Q: What chemical problem does this site pose for a binder?

A: The target, a GNAT acetyltransferase domain-containing protein from Nitrosomonas cryotolerans, presents largely nonpolar strands bordered by charged and polar residues. A binder has to cover that greasy surface while accommodating the side chains and backbone groups around it. All structures and binding effects here are computed, with none measured.

Q: The target sequence is: MGMPPFIIRLVNWRDEAHLLRPVREAVFIKEQQIPAELEWDAFDISSLHALALAADGRPIGTARLLSDGHIGRMAVLQEWRGQCFDETTARGNAKQKIPACCD

The starting 80-residue minibinder is: MKDLKLKLDFKDMGLSKEDQEVAKAMLDSLIKALKEGKSPEEAAEEAMEKAREGMKKSKNPNEIYFLFMLALAYVEIKQQ

Predicted complex (target, then binder):
Amino acid sequence: MGMPPFIIRLVNWRDEAHLLRPVREAVFIKEQQIPAELEWDAFDISSLHALALAADGRPIGTARLLSDGHIGRMAVLQEWRGQCFDETTARGNAKQKIPACCD
Amino acid sequence: MKDLKLKLDFKDMGLSKEDQEVAKAMLDSLIKALKEGKSPEEAAEEAMEKAREGMKKSKNPNEIYFLFMLALAYVEIKQQ
Repeated sequence: MGMPPFIIRLVNWRDEAHLLRPVREAVFIKEQQIPAELEWDAFDISSLHALALAADGRPIGTARLLSDGHIGRMAVLQEWRGQCFDETTARGNAKQKIPACCD
Repeated sequence: MKDLKLKLDFKDMGLSKEDQEVAKAMLDSLIKALKEGKSPEEAAEEAMEKAREGMKKSKNPNEIYFLFMLALAYVEIKQQ
């Protein structure tokens, strides 16, 4: 595969919170069960955010970049973390071996 | 802004210990090459080469790759 599976854009919270929130909710609140009142804070409005978008435009990852260079709140949806699907059967009408998702 | 600084707060990231070491080595290489005056493209190639073996062994290589792409975007903005 010669093309990346996703792209990254740097965005402001004010412009793209609607895409940033679902990813952080899925990873931190739902999966890691962080209380919602601890996940969101005032730095969200003042920081730059990285937004990873799949080819179809769906948000699949985030990170938060504070002005002093700290990166936090990095989230990648579970299905996009680079777990390659291995063939689970070997035979006949068996599923084809799926190549690694890393290029 | 002339200081190029990236600091990873691994407490907010779900990276394994092994992946954290790969990410740190990759980012340190990127920053060092840029401070030496190499182009962003040269610095990125060197950093990815340092990460390549670790990414092959990782169970979550796209998290390392995402972090790498994020660092490049950050560098591009800070060099403006």

How do they meet?

A: The binder's third helix lies across the strands, while its N-terminal loop forms backbone hydrogen bonds with target G69 and I71.

Q: What comes of changing the binder's K to H at position 5, L to Y at position 15 and N to F at position 60?

A: Predicted affinity falls. These loop residues are peripheral: K5 grazes target D68 and G69, L15 brushes target M74, and N60 rests on target R81. The variant has no reliable placement, and no single substitution can be blamed.

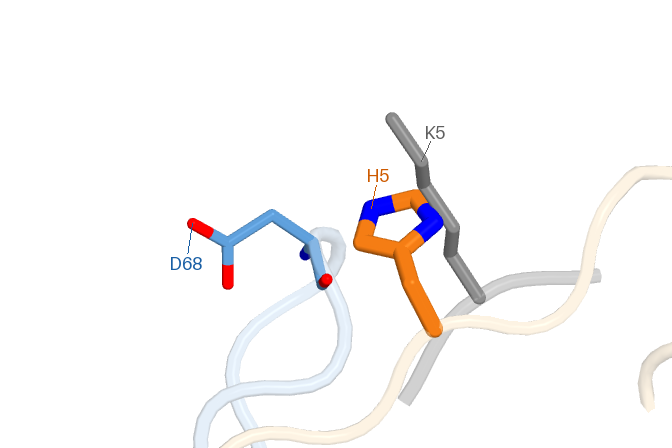
K to H at position 5 near target D68, with the old side chain gray, the new one orange and target residues blue. The close-ups each come from a single predicted structure, whose polar contacts are dashed; the description keeps to bonds found in a majority of the models.

Q: And K to D at position 59?

A: The modelled interaction gets weaker. Binder K59, in a loop, only skims target R81 and G82. An acid near arginine might seem attractive, but no dependable complex emerges, and those faint contacts do not explain why.

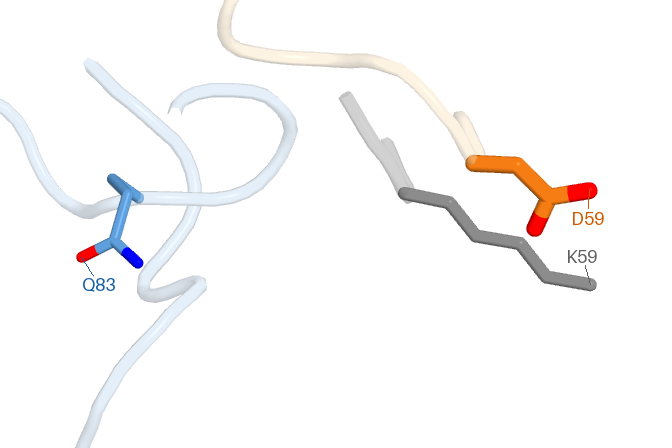
K to D at position 59, beside target Q83.

Q: What about F to M at position 66?

A: Predicted affinity rises. In the third helix, the phenylalanine touches target I8, A52, G61, T62, M74 and V76. Methionine keeps I8, G61 and T62 and trades the others for A50 and A63, perhaps because a flexible chain settles more easily against these small residues. Binder K7 gains a salt bridge to target D68, although packing on target R81 is lost. This variant becomes the parent sequence, the best so far, against which new substitutions are compared.

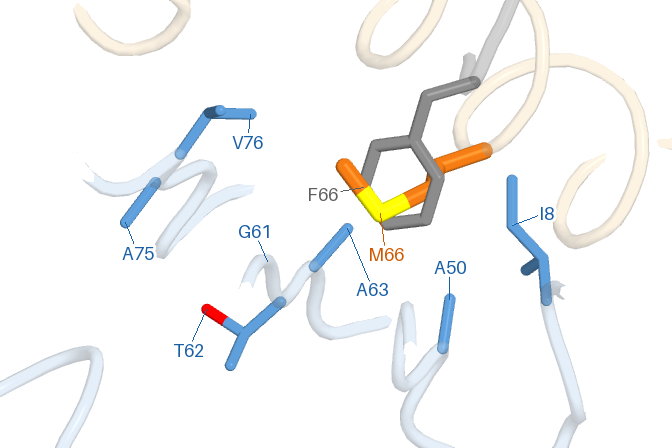
F to M at position 66, with target I8, A50, G61, T62 and A63.

Q: How does S to F at position 58 fare together with M to F at position 69?

A: Predicted affinity drops sharply. Binder S58 is a loop residue without lasting target contact, whereas M69, in the third helix, lies against target I8 and L10. With both phenylalanines, the binder's position becomes uncertain.

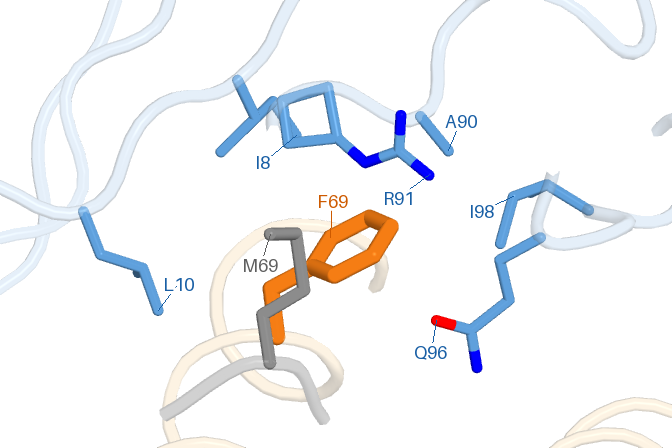
M to F at position 69, with target I8, L10 and I98.

Q: And M to F at position 69 alone?

A: Again the modelled interaction gets much weaker, with no settled arrangement, so this substitution is sufficient for a large loss. A rigid ring probably cannot fit against target I8 and L10 as methionine does.

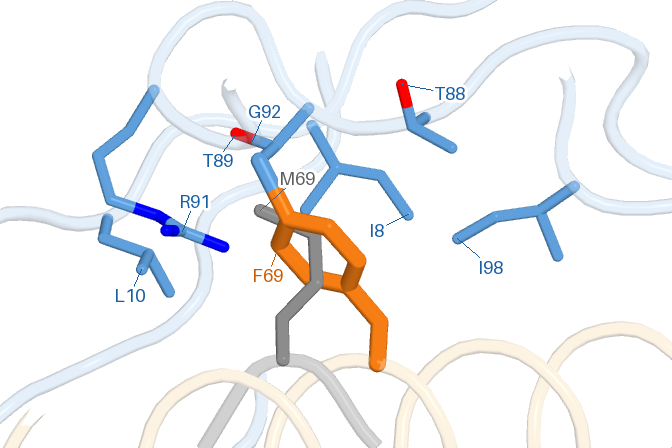
M to F at position 69 on its own, near target I8 and L10.

Q: What does L to Y at position 70 do?

A: It is expected to hurt. The helical leucine nestles among target L48, A50, A63, R64, L65 and I71. Tyrosine touches I8, A50, T62 and A63 and hydrogen-bonds to the T62 backbone, but the binder shifts and its K7 loses the salt bridge to target D68. Accommodating a hydroxyl on this nonpolar surface may cost more than the bond returns.

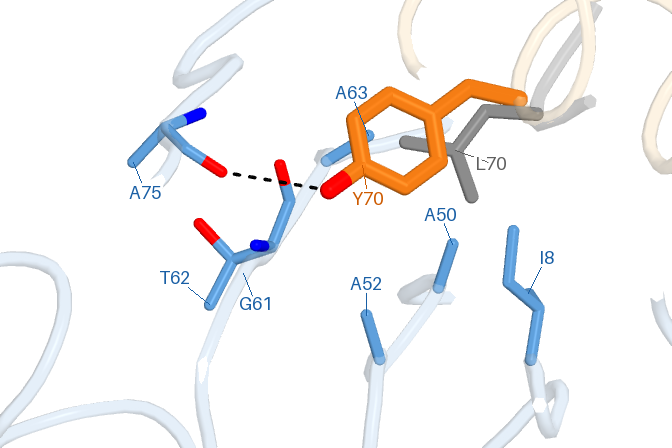
L to Y at position 70, the old binder overlaid on the new pose, with target I8, A50, T62 and A63.

Q: And F to P at position 68?

A: Predicted affinity is far lower. Binder F68 has no persistent target contact, yet the variant finds no reliable docking position. Proline lacks the backbone NH that a helix needs, so it probably distorts the main binding helix.

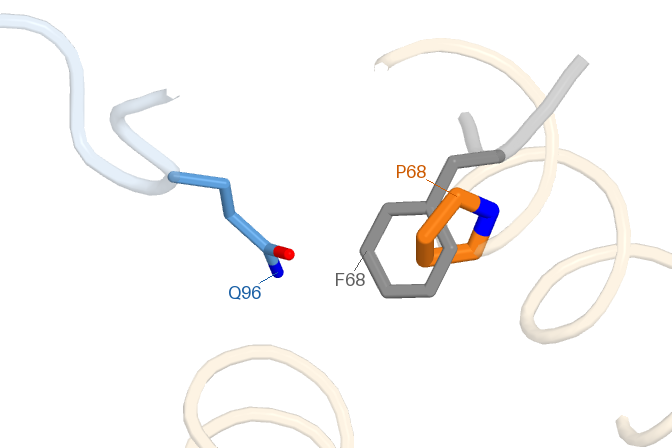
F to P at position 68, overlaid on the earlier pose near target Q96.

Q: What happens with Y to K at position 74?

A: The modelled interaction gets far weaker. Binder Y74, further along that helix, covers target L65, D68 and G69. Lysine could in principle pair with D68, but no convincing complex forms, suggesting that the broad ring matters more.

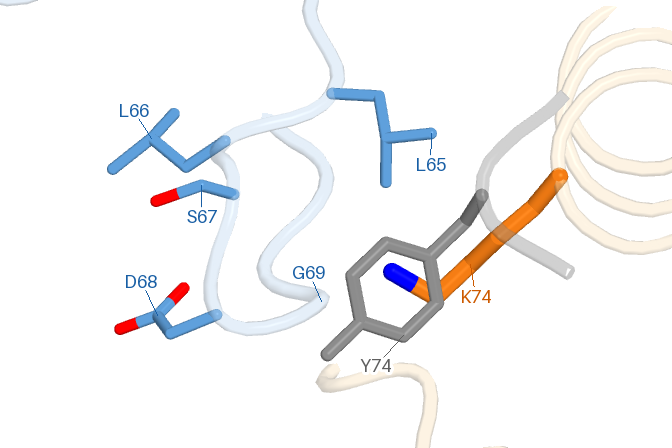
Y to K at position 74, with target L65, D68 and G69.

Q: And Y to V at position 74?

A: Predicted affinity falls steeply here too, and the placement is unresolved. Valine is nonpolar but short, and probably cannot span target L65 and G69 as tyrosine does.

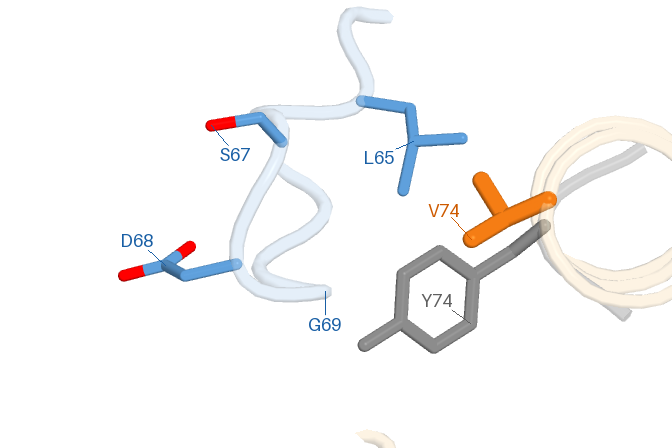
Y to V at position 74, overlaid on the earlier pose with target L65, D68 and G69.

Q: What about Y to N at position 65?

A: Predicted affinity is about the same. The helical tyrosine touches target I8 and I98, while asparagine retains only I8. The I98 contact apparently adds little at this stage, and the parent sequence keeps tyrosine.

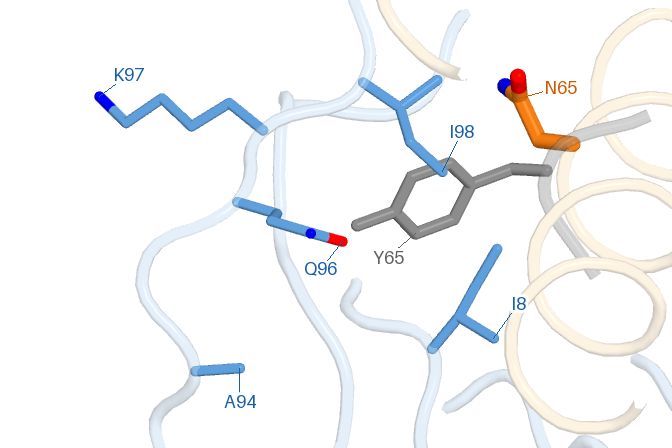
Y to N at position 65, with target I8 and I98.

Q: How about D to E at position 12, N to R at position 62 and Y to A at position 74?

A: Predicted affinity decreases greatly, leaving no trustworthy pose. In the parent sequence, loop residue D12 grazes target M74 and helical N62 rests on target F6. Losing the binder's Y74 ring could account for the result, given the lysine and valine variants, but the effects are not separated.

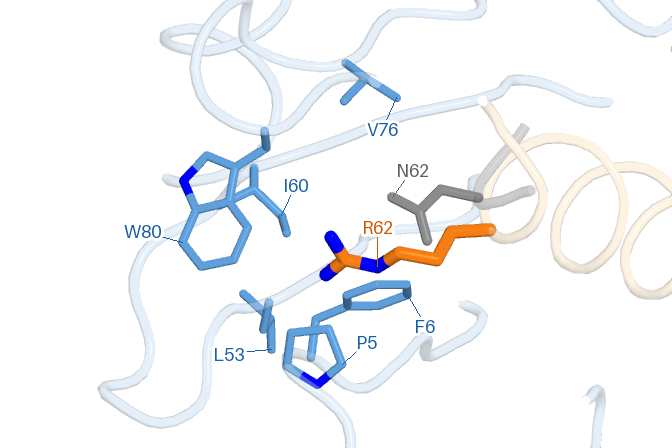
N to R at position 62, overlaid on the earlier pose with target F6, I60 and W80.

Q: And L to V at position 6, M to H at position 55 and M to K at position 66?

A: Together they are expected to hurt badly. Binder L6 only brushes target G69 and I71, and M55, in the second helix, skims target C101. Burying a charge where binder M66 meets target I8, A50 and A63 is a plausible cause, though the variant docks too uncertainly to tell.

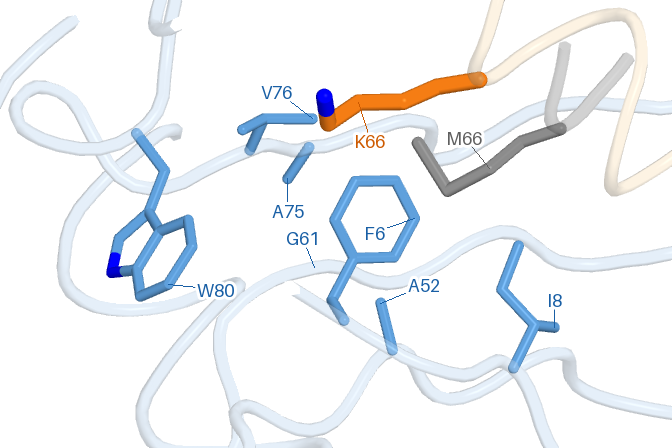
M to K at position 66, with target I8, A52, G61 and V76.

Q: What follows from N to E at position 60, L to F at position 70 and I to L at position 77?

A: The modelled interaction gets stronger. Binder E60 and L77 reach target R81 and L10 respectively, where their predecessors have no stable contact. Binder F70 leaves target L48, R64, L65 and I71 and spreads over I8, A50, A52, G61, T62, A63 and M74, a floor that may suit a ring without tyrosine's hydroxyl. Binder N62 gains a backbone hydrogen bond with target R81, while the K7 salt bridge disappears. Credit belongs to the set, and all three enter the parent sequence.

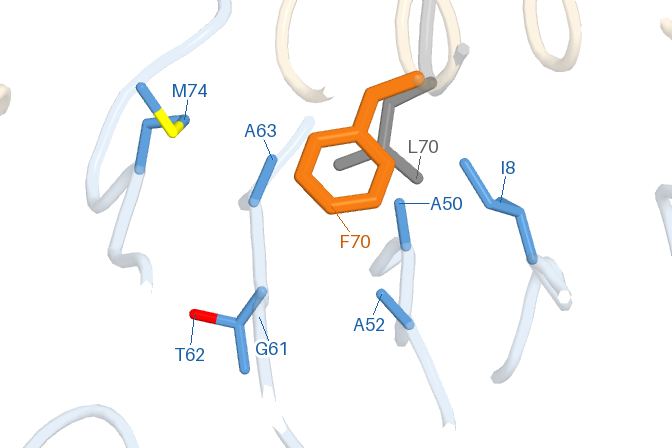
L to F at position 70, the old binder overlaid on the new pose, with target I8, A50, G61, A63 and M74.

Q: And L to V at position 8?

A: Predicted affinity increases, and valine is carried forward. Both side chains lie against target I71, so the difference seems to be in the surrounding loop. Binder D12 gives up its contact with target G72 and its backbone bond with M74, and instead hydrogen-bonds to Q32 and the R73 backbone. Valine's preference for extended backbone may help seat this segment.

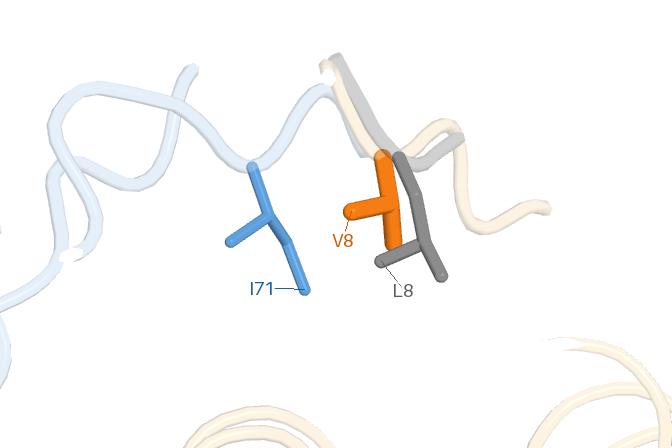
L to V at position 8, against target I71.

Q: What about L to K at position 72?

A: Predicted affinity is lower. The helical leucine scarcely reaches target Q96, and lysine holds no regular contact. Binder M55 and N62 also lose touch with target C101 and F85 respectively, so the leucine may support the binder's own packing.

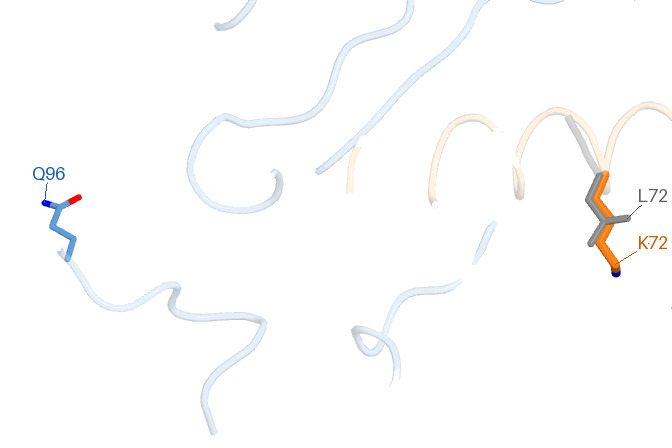
L to K at position 72, near target Q96.

Q: And Y to F at position 65?

A: The modelled interaction gets weaker. Tyrosine now touches target F6 and C101; phenylalanine keeps F6 but moves to F85 and I98, and binder D12 loses its bond to the target R73 backbone. Since asparagine is tolerated in an earlier parent sequence, a polar group may be useful here.

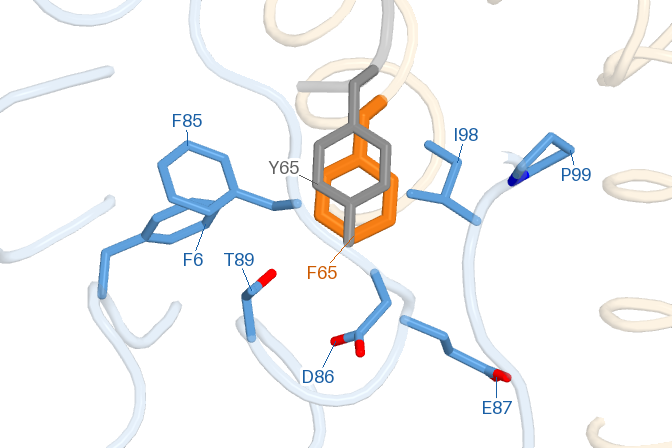
Y to F at position 65, with target F6, F85 and I98.

Q: How do K to Y at position 7, V to L at position 8 and G to E at position 14 fare?

A: Predicted affinity falls a long way. Binder Y7 preserves the backbone bonds to target G69 and I71, and L8 still touches I71. Unlike the glycine, binder E14 reaches target Q32, but it also approaches the like-charged E31. Repulsion may contribute, though these contacts do not explain so large a loss.

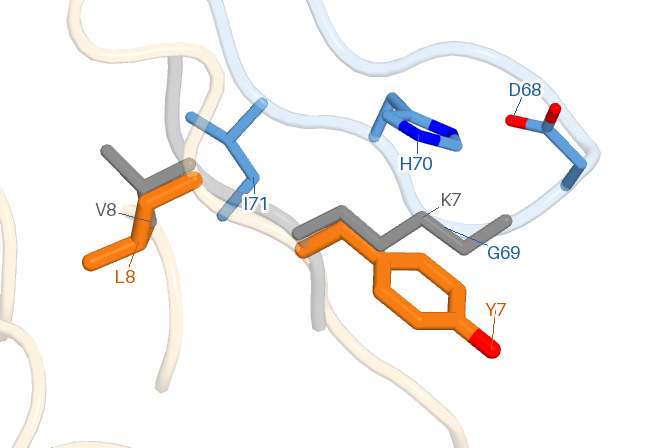
K to Y at position 7 and V to L at position 8, along target G69, H70 and I71.

Q: And G to E at position 14 with E to H at position 63?

A: Predicted affinity is higher, and both join the parent sequence. Binder E14 meets target Q32, this time without a close approach to E31. At the start of the third helix, H63 keeps the glutamate's contacts with target V76 and R81 and adds a backbone hydrogen bond with R81. Binder R52 also bonds to the backbone of target A100 and C101. The added bonds may explain the gain, but neither substitution is isolated.

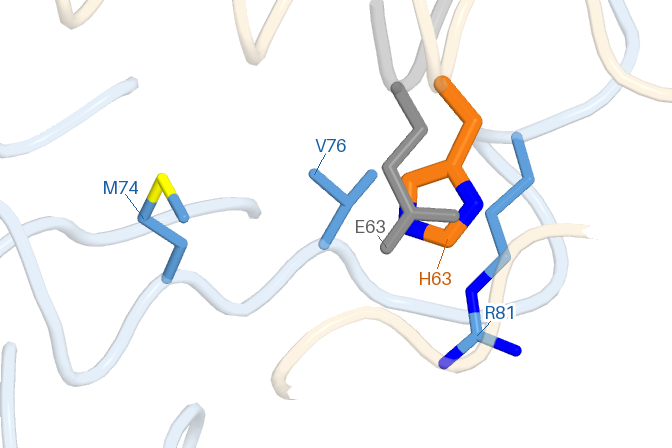
E to H at position 63, with target M74, V76 and R81.

Q: What does V to L at position 8 do in this background?

A: Predicted affinity decreases. Both residues touch target I71 and M74, and with leucine binder D12 gains a salt bridge to target R73. However, binder E14 approaches target E31, and binder Y74 loses its hydrogen bonds to the backbone of target L66 and G69. The longer side chain seems to nudge the interface out of alignment, so valine stays.

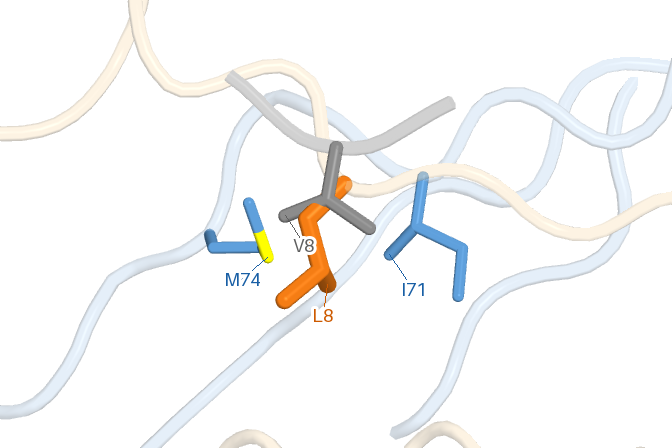
V to L at position 8, with target I71 and M74.

Q: Which design is best overall?

A: The one with V8, E14, E60, H63, M66, F70 and L77, whose modelled complex is confident and whose predicted affinity is far higher than at the start: MKDLKLKVDFKDMELSKEDQEVAKAMLDSLIKALKEGKSPEEAAEEAMEKAREGMKKSKEPNHIYMLFMFALAYVELKQQ

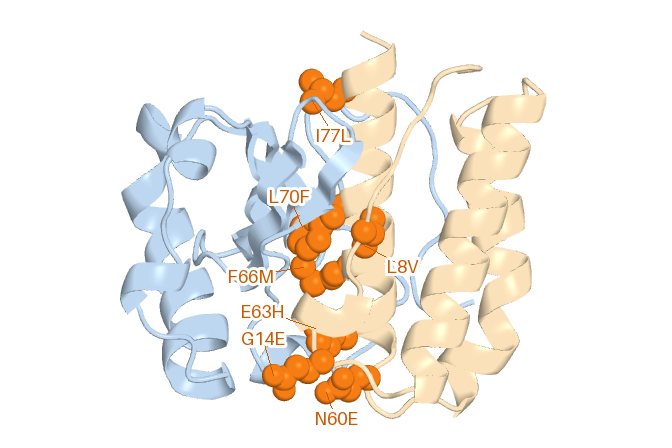
The final complex, with the target pale blue, the binder pale orange and side chains that differ from the start as orange spheres.

Q: What does this target want from a binder?

A: The predictions favor a helix with closely fitted nonpolar side chains. Flexible methionines suit binder positions 66 and 69, the first ending up against target F6, I60 and V76, the second against I8 and I98. Binder F70 covers the small residues around target A50 and A63, and L77 reaches target L10, though these are supported only within a combination. Position 74 favors tyrosine, which both covers target L65 and bonds to nearby backbone.

Around that core, the predictions favor backbone pairing through binder K7, a compact valine at position 8 and tyrosine over phenylalanine at 65, with binder E60 and H63 meeting target R81. They argue against proline in the binding helix, phenylalanine at 69, tyrosine at 70, lysine at 72, lysine or small residues at 74 and aspartate at 59, and probably against burying a charge at 66 or crowding target E31 with an acid.